# Side-chain swaps in a nanobody against a DUF3219 protein

The target was a DUF3219 domain-containing protein from Bacillaceae.

Target sequence: MKQNLFINDFKIEAEQIMHQFVEKDGRKVNKLTIDFIVSHEDYHDVTTLLYKNNFDVKVPDSNLSFQAKISNYATSITNLYEENSKGTFHLELQEM

Starting nanobody, numbered sequentially along the chain: EVQLVESGGGLVQAGGSLRLSCVASGITGDILIDAWYRQPPGNERDWVATIFHGSTKYADSVKGRFTVSRDNAKNTLYLQMNSLEPEDTATYYCWDKILEIWGQGTLVTVSS

Co-folded model of the target and the binder:
Amino acid sequence: MKQNLFINDFKIEAEQIMHQFVEKDGRKVNKLTIDFIVSHEDYHDVTTLLYKNNFDVKVPDSNLSFQAKISNYATSITNLYEENSKGTFHLELQEM
Amino acid sequence: EVQLVESGGGLVQAGGSLRLSCVASGITGDILIDAWYRQPPGNERDWVATIFHGSTKYADSVKGRFTVSRDNAKNTLYLQMNSLEPEDTATYYCWDKILEIWGQGTLVTVSS
């Protein structure tokens, strides 16, 4: 079941969201691992969004809201010339 | 751990050409490597070229001589450097804006 995620008010319907706590400087912080699908139509906006340095992240269904940076990512959308092409994004966000 | 690895540097005479390559390792899938920088001996790291969605931009000092490109099938970023001058001597680095990581660098030496 897809879940909604907002990054800087940009809505992403994630195929999977995994939330965990990790330790940073002696405190417990949020980390999200997100897999989502990006269409040919949306890939420019998604990649432009991800070129920001800092992200306001909200997951309403889990009452999560925090500021994050990208700690890792991988994608299959490097060559989306064809109409109806879709790619995957793997994104890891860690609270700052 | 994701690492960027440059290659193709070396010693070349003024007026010559080199092609630099940059690849990512330590990842399944692709990342969007998007820029070249260079650091001349004893100087700060300077921006050289950027490619974003097929659009390219260049520092004034390299316009018309250098070309940045990406082979998406190989997930490789290239810098074609033509008409090299001694002032192009530097360690060249690739950059991924999203992860904010640098490559290890490849040395280019242009002799007169």
């Amino acid at each position: 079941m897809k879940q909604n995620l907002f990054i800087n008010d940009f809505k992403i319907e994630a195929e999977q969201i995994m939330h965990q706590f990790v330790e940073k400087d002696g405190r417990k912080v949020n980390k999200l691992t997100i897999d989502f699908i990006v269409s040919h139509e949306d890939y420019h906006d998604v990649t432009t969004l991800l070129y920001k340095n800092n992200f306001d992240v909200k997951v309403p269904d889990s009452n999560l809201s925090f500021q994050a940076k990208i700690s890792n990512y991988a994608t299959s959308i490097t060559n989306l010339y064809e109409e109806n092409s879709k790619g995957t994004f793997h994104l890891e966000l860690q609270e700052m | 751990e994701v690492q960027l690895v440059e290659s193709g540097g070396g010693l070349v005479q003024a007026g010559g050409s080199l092609r630099l390559s940059c690849v990512a390792s330590g990842i399944t899938g692709d990342i969007l490597i998007d820029a070249w920088y260079r650091q001349p001996p004893g100087n700060e790291r300077d921006w050289v070229a950027t490619i974003f969605h097929g659009s390219t931009k260049y520092a004034d000092s390299v316009k018309g001589r250098f070309t940045v490109s990406r082979d998406n099938a190989k997930n490789t970023l290239y810098l074609q450097m033509n008409s090299l001058e001694p002032e192009d001597t530097a360690t060249y680095y690739c950059w991924d804006k999203i992860l904010e990581i640098w490559g290890q660098g490849t040395l280019v030496t242009v002799s007169s």

All structures and binding changes were computational predictions, not laboratory measurements.

(1) The first mutant combined I31T and L32V in CDR1 with L99F in CDR3. Ile31 had rested on target Tyr73, Leu32 had touched Thr47 and made a backbone hydrogen bond to Tyr73, and Leu99 had covered target Asn72 and Tyr73. The mutant was predicted to bind worse and was dropped. Its placement was uncertain, but smaller CDR1 side chains or a bulkier residue 99 may have disturbed the fit around Tyr73.

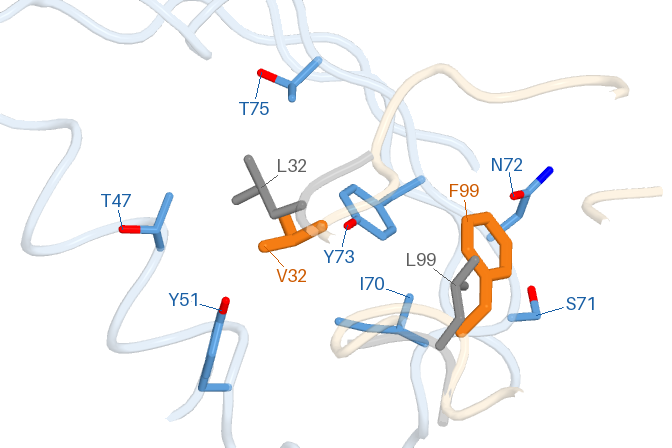
L32V and L99F overlaid on the baseline pose near target Thr47, Asn72 and Tyr73, with old side chains gray, new ones orange and target residues blue. Dashes in these pictures mark polar contacts in a single prediction; a bond that most other predictions lack is treated as absent in the text.

(2) I27L altered a CDR1 contact with target Ala74, while I98T replaced a CDR3 residue lying among target Leu50, Tyr51, Ile70 and Tyr73. The pair scored below the baseline, which stood. No reliable complex emerged, though a small, polar threonine plausibly suited that hydrophobic patch poorly.

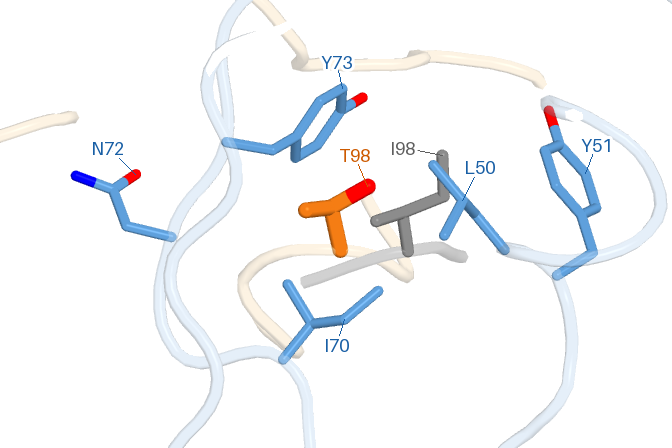
I98T overlaid on the baseline pose among target Leu50, Tyr51, Ile70 and Tyr73.

(3) I27A, D30I and L99I changed residues touching target Ala74, Thr75 and the Asn72–Tyr73 pair, respectively. Together they were predicted to boost binding greatly and formed the new baseline. Ile30 kept a backbone-to-backbone hydrogen bond with target Thr75 and reached Thr78, Ile99 added target Ile70, and binder His53 gained a backbone hydrogen bond to Tyr81. The added packing probably helped outweigh the loss of the Ala74 contact and of binder Asp34's hydrogen bond to Tyr51, although no swap was tested alone.

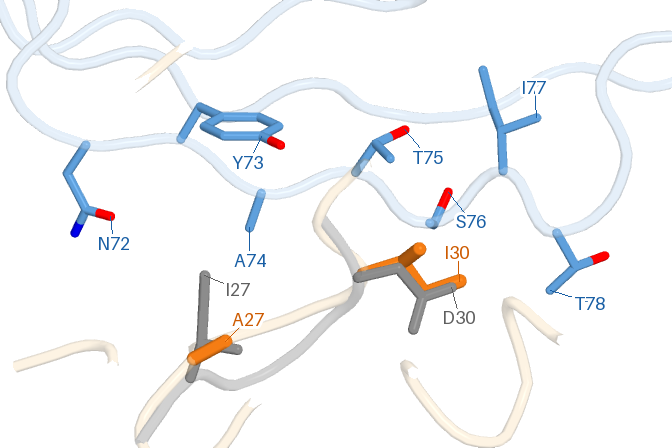
D30I and I27A beside target Ala74, Thr75 and Thr78.

(4) In CDR3, D96S replaced an aspartate hydrogen-bonded to target Tyr73, and I99Y an isoleucine against target Ile70, Asn72 and Tyr73. The swaps were expected to reduce affinity sharply and were discarded. The binding mode was unresolved; serine may have been too short for the bond, or tyrosine too large.

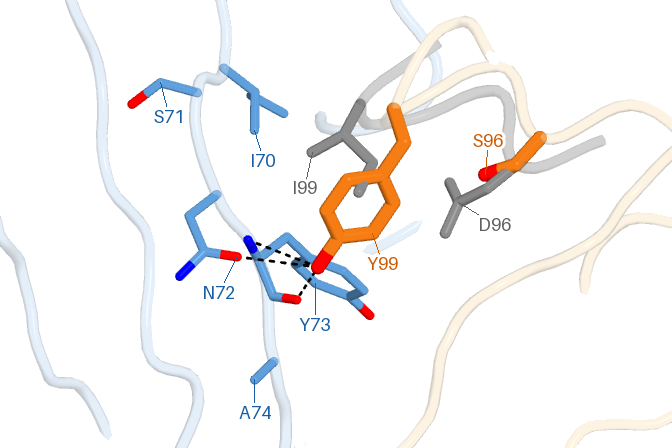
I99Y and D96S near target Ile70, Asn72 and Tyr73.

(5) I31M, at a contact with target Tyr73, accompanied H53Y in CDR2, where histidine had touched target His44 and hydrogen-bonded to Thr47 and Tyr81. The pair was predicted to be tolerated without gain, so the baseline stayed. Met31 still met Tyr73, while Tyr53 lay against target Tyr43, His44 and Leu80, perhaps offsetting the lost bonds with packing.

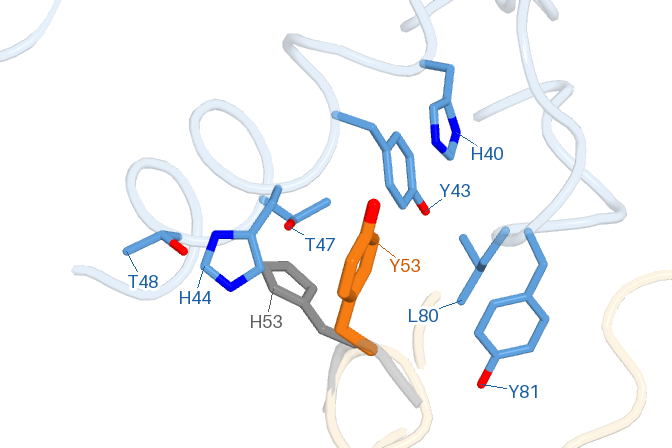
H53Y near target Tyr43, His44, Thr47 and Leu80.

(6) L32E replaced a leucine now leaning on target Tyr73, and E100Y a CDR3 glutamate salt-bridged to target Lys69. This mutant scored far below the baseline and was set aside. It could not be placed reliably, but burying a charge or losing the salt bridge could each have been costly.

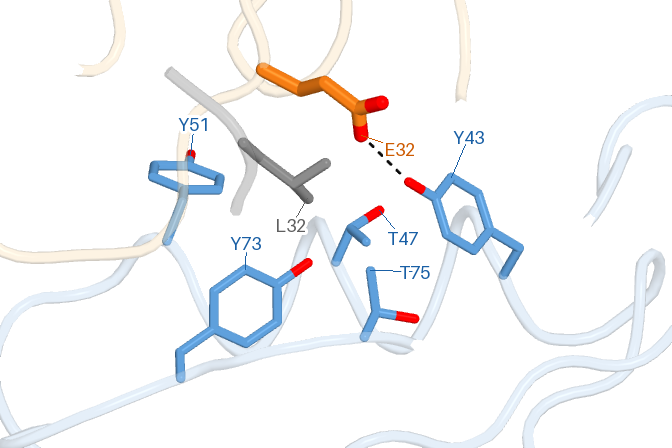
L32E near target Thr47, Tyr51 and Tyr73.

(7) K57E, K97Y and I99L came next. Lys57 in CDR2 had lacked a stable contact, Lys97 in CDR3 had touched target Tyr51 and hydrogen-bonded to Asn53, and Ile99 had spanned target Ile70, Asn72 and Tyr73. The set was predicted to diminish binding and was not kept. Tyr97 retained both partners, now with a backbone bond, and Leu99 lost Ile70. Binder Asp34 and Glu100 gained hydrogen bonds, so the contacts did not clearly explain the decline.

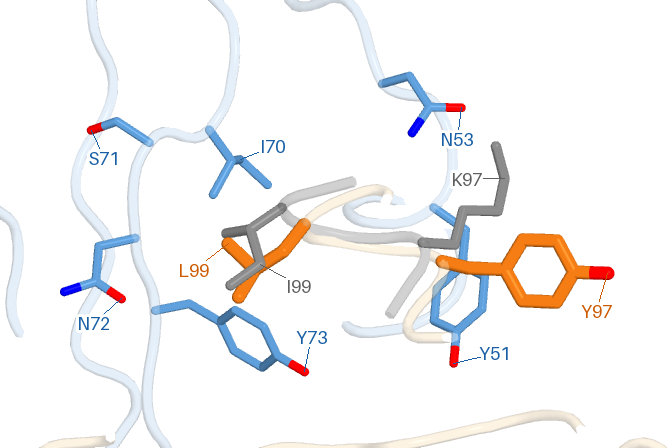
I99L and K97Y near target Tyr51, Asn53, Ile70 and Tyr73.

(8) G29N, I31G and I98F affected a CDR1 glycine grazing target Ala74 and Thr75, a contact with Tyr73, and the occupant of the hydrophobic patch. They were predicted to be very damaging, and the baseline held. No dependable pose resulted; glycine at 31 may have loosened the loop, or the rigid phenylalanine may have fitted badly.

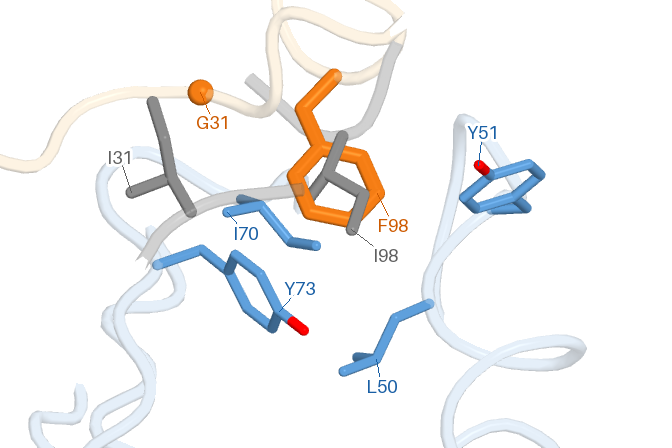
I98F and I31G near target Leu50, Tyr51, Ile70 and Tyr73.

(9) D34Y in CDR1 and F52Q in CDR2 changed two neighbors of target Tyr51, with Phe52 also touching Thr48. The mutant was predicted to bind much worse and was dropped. Its orientation was uncertain, leaving crowding by the new tyrosine and lost phenylalanine packing as possible causes.

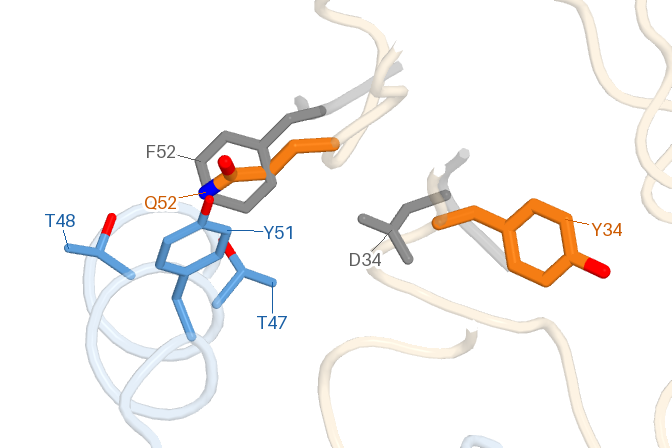
F52Q and D34Y beside target Thr47, Thr48 and Tyr51.

(10) G29R and L32Q replaced the glycine skimming target Ala74 and Thr75 and the leucine on target Tyr73. They scored far below the baseline, which remained. No trustworthy complex was obtained, but the loop may have needed glycine's flexibility or leucine's nonpolar surface.

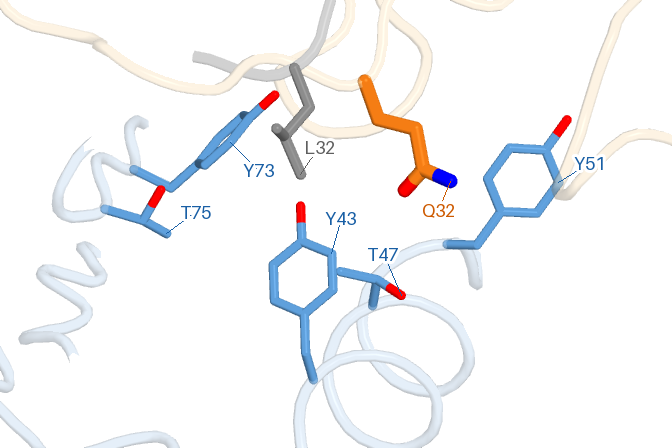
L32Q near target Thr47, Tyr73 and Thr75.

(11) I31L and I33N altered CDR1 residues that met target Tyr73 closely and marginally, respectively. The swaps were expected to reduce affinity and were rejected. Both contacts persisted and binder Phe52 added target Thr47, so the interface offered no explanation. A polar residue at 33 might have weakened the nanobody's own packing.

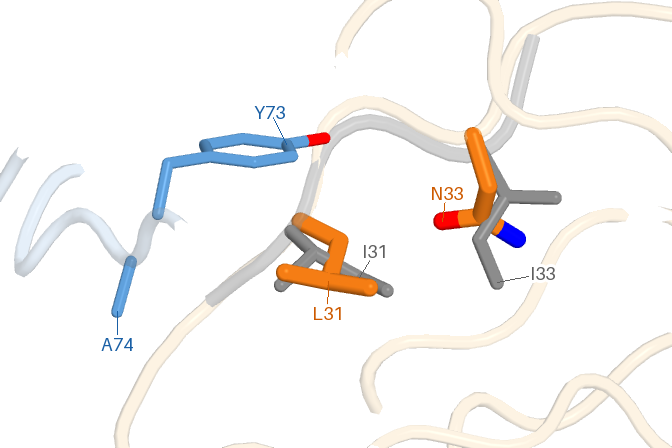
I31L and I33N near target Tyr73 and Ala74.

(12) F52Q was paired with H53D. Phe52 had covered target Thr48 and Tyr51, and His53 had engaged target His44, Thr47 and Tyr81. The pair was predicted to be advantageous and entered the baseline. Gln52 kept only Tyr51, while Asp53 hydrogen-bonded to both His44 and Thr47, suggesting that a carboxylate suited these donors on the target helix. The result also cast suspicion on D34Y in mutant 9.

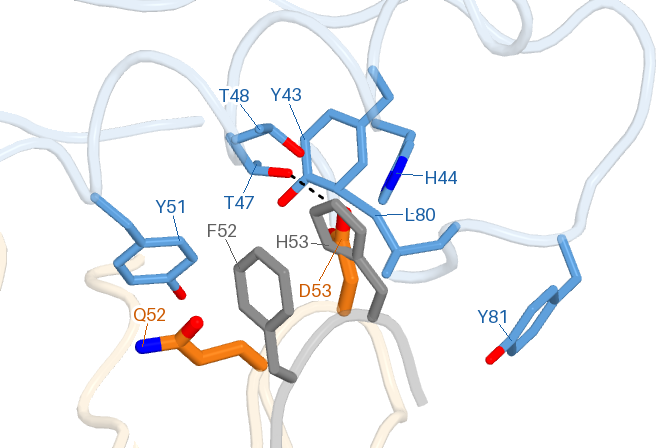
H53D and F52Q near target His44, Thr47, Thr48 and Tyr51.

(13) I98M and I99L changed adjacent isoleucines, the first in the hydrophobic patch and the second along target Ile70 to Tyr73. They were expected to enhance affinity and were carried forward. Met98 kept its predecessor's partners and added target Thr47 and Phe89, Leu99 touched only target Asn72 and Tyr73, and binder Leu32 gained Thr75. Long, flexible methionine probably filled the patch better, although its effect was not isolated.

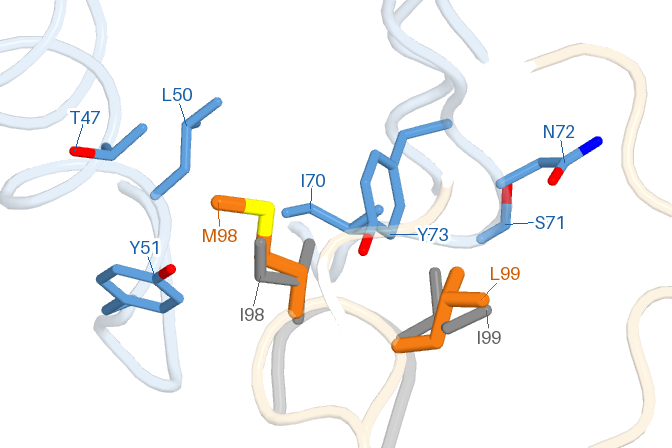
I98M and I99L among target Thr47, Leu50, Tyr51, Ile70 and Tyr73.

(14) D34E lengthened a residue now only brushing target Tyr51, and L99E replaced the leucine on target Asn72 and Tyr73. The mutant was predicted to bind far worse and was discarded. Its contacts could not be assigned, but a charge at 99 plausibly sacrificed nonpolar packing.

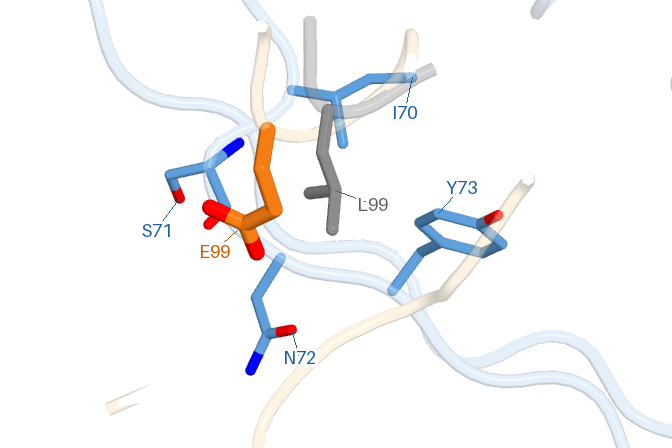
L99E overlaid on the baseline pose beside target Ile70, Asn72 and Tyr73.

(15) L32K was combined with K97R. Leu32 had touched target Thr75 and made its backbone bond to Tyr73, while Lys97 had engaged target Tyr51 and Asn53. The swaps were predicted to diminish binding severely, leaving the baseline unchanged. No pose was well defined, but adding a charge at 32 seemed the more disruptive change.

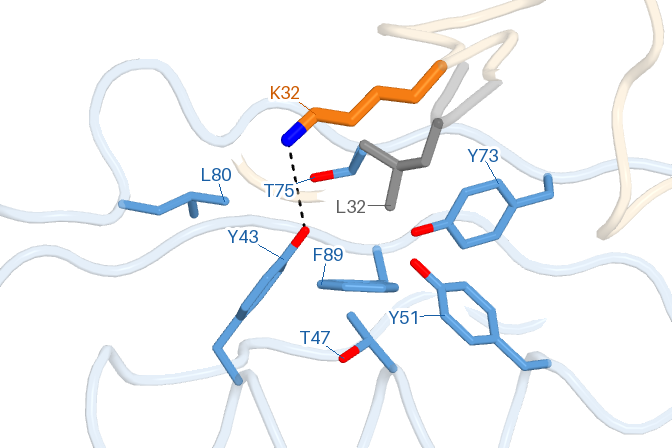
L32K near target Thr47, Tyr73, Thr75 and Leu80.

(16) L32K was then paired with L99I, replacing leucines that lay on target Thr75 and on target Asn72 and Tyr73. This mutant scored far below the baseline and was not kept. Lys32 retained the backbone bond but lost Thr75, and Ile99 traded Asn72 for Ile70. Binder Ile30 lost packing on Thr75 and Ser76, as did Gln52 on Tyr51. Because Ile99 had served in earlier baselines, lysine was the likelier cause.

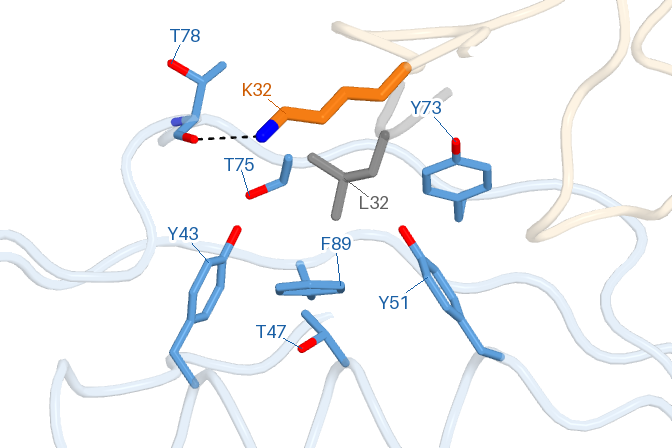
L32K near target Tyr51, Tyr73, Thr75 and Thr78.

The best design was mutant 13, which differed from the start by I27A, D30I, F52Q, H53D and I98M. It was predicted to bind far better than the starting nanobody, with a confidently modelled interface.

Final sequence: EVQLVESGGGLVQAGGSLRLSCVASGATGIILIDAWYRQPPGNERDWVATIQDGSTKYADSVKGRFTVSRDNAKNTLYLQMNSLEPEDTATYYCWDKMLEIWGQGTLVTVSS

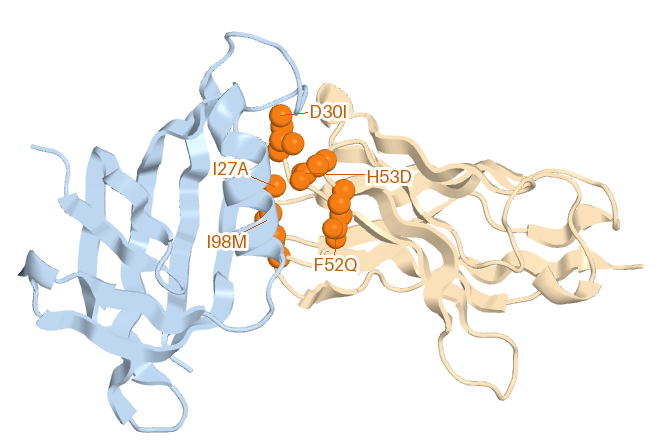
The final complex, with the target pale blue, the binder pale orange and side chains that differ from the start as orange spheres.

Overall, the predictions favored nonaromatic, hydrophobic side chains around target Tyr73: methionine at binder position 98 reaching Phe89, leucine or isoleucine at 99, and Ile31 and Leu32 in CDR1. Binder Ile30 extended this surface along target Thr75 to Thr78 while pairing backbones with Thr75. The favored polar links joined binder Asp53 to target His44 and Thr47, Asp96 to Tyr73, Lys97 to Asn53, and Glu100 to Lys69.

The predictions most consistently disfavored polar or charged residues at binder position 32. Aromatics or glutamate at 99, threonine or phenylalanine at 98, and larger residues at 34 also appeared only in lower-scoring mutants, though always alongside other swaps.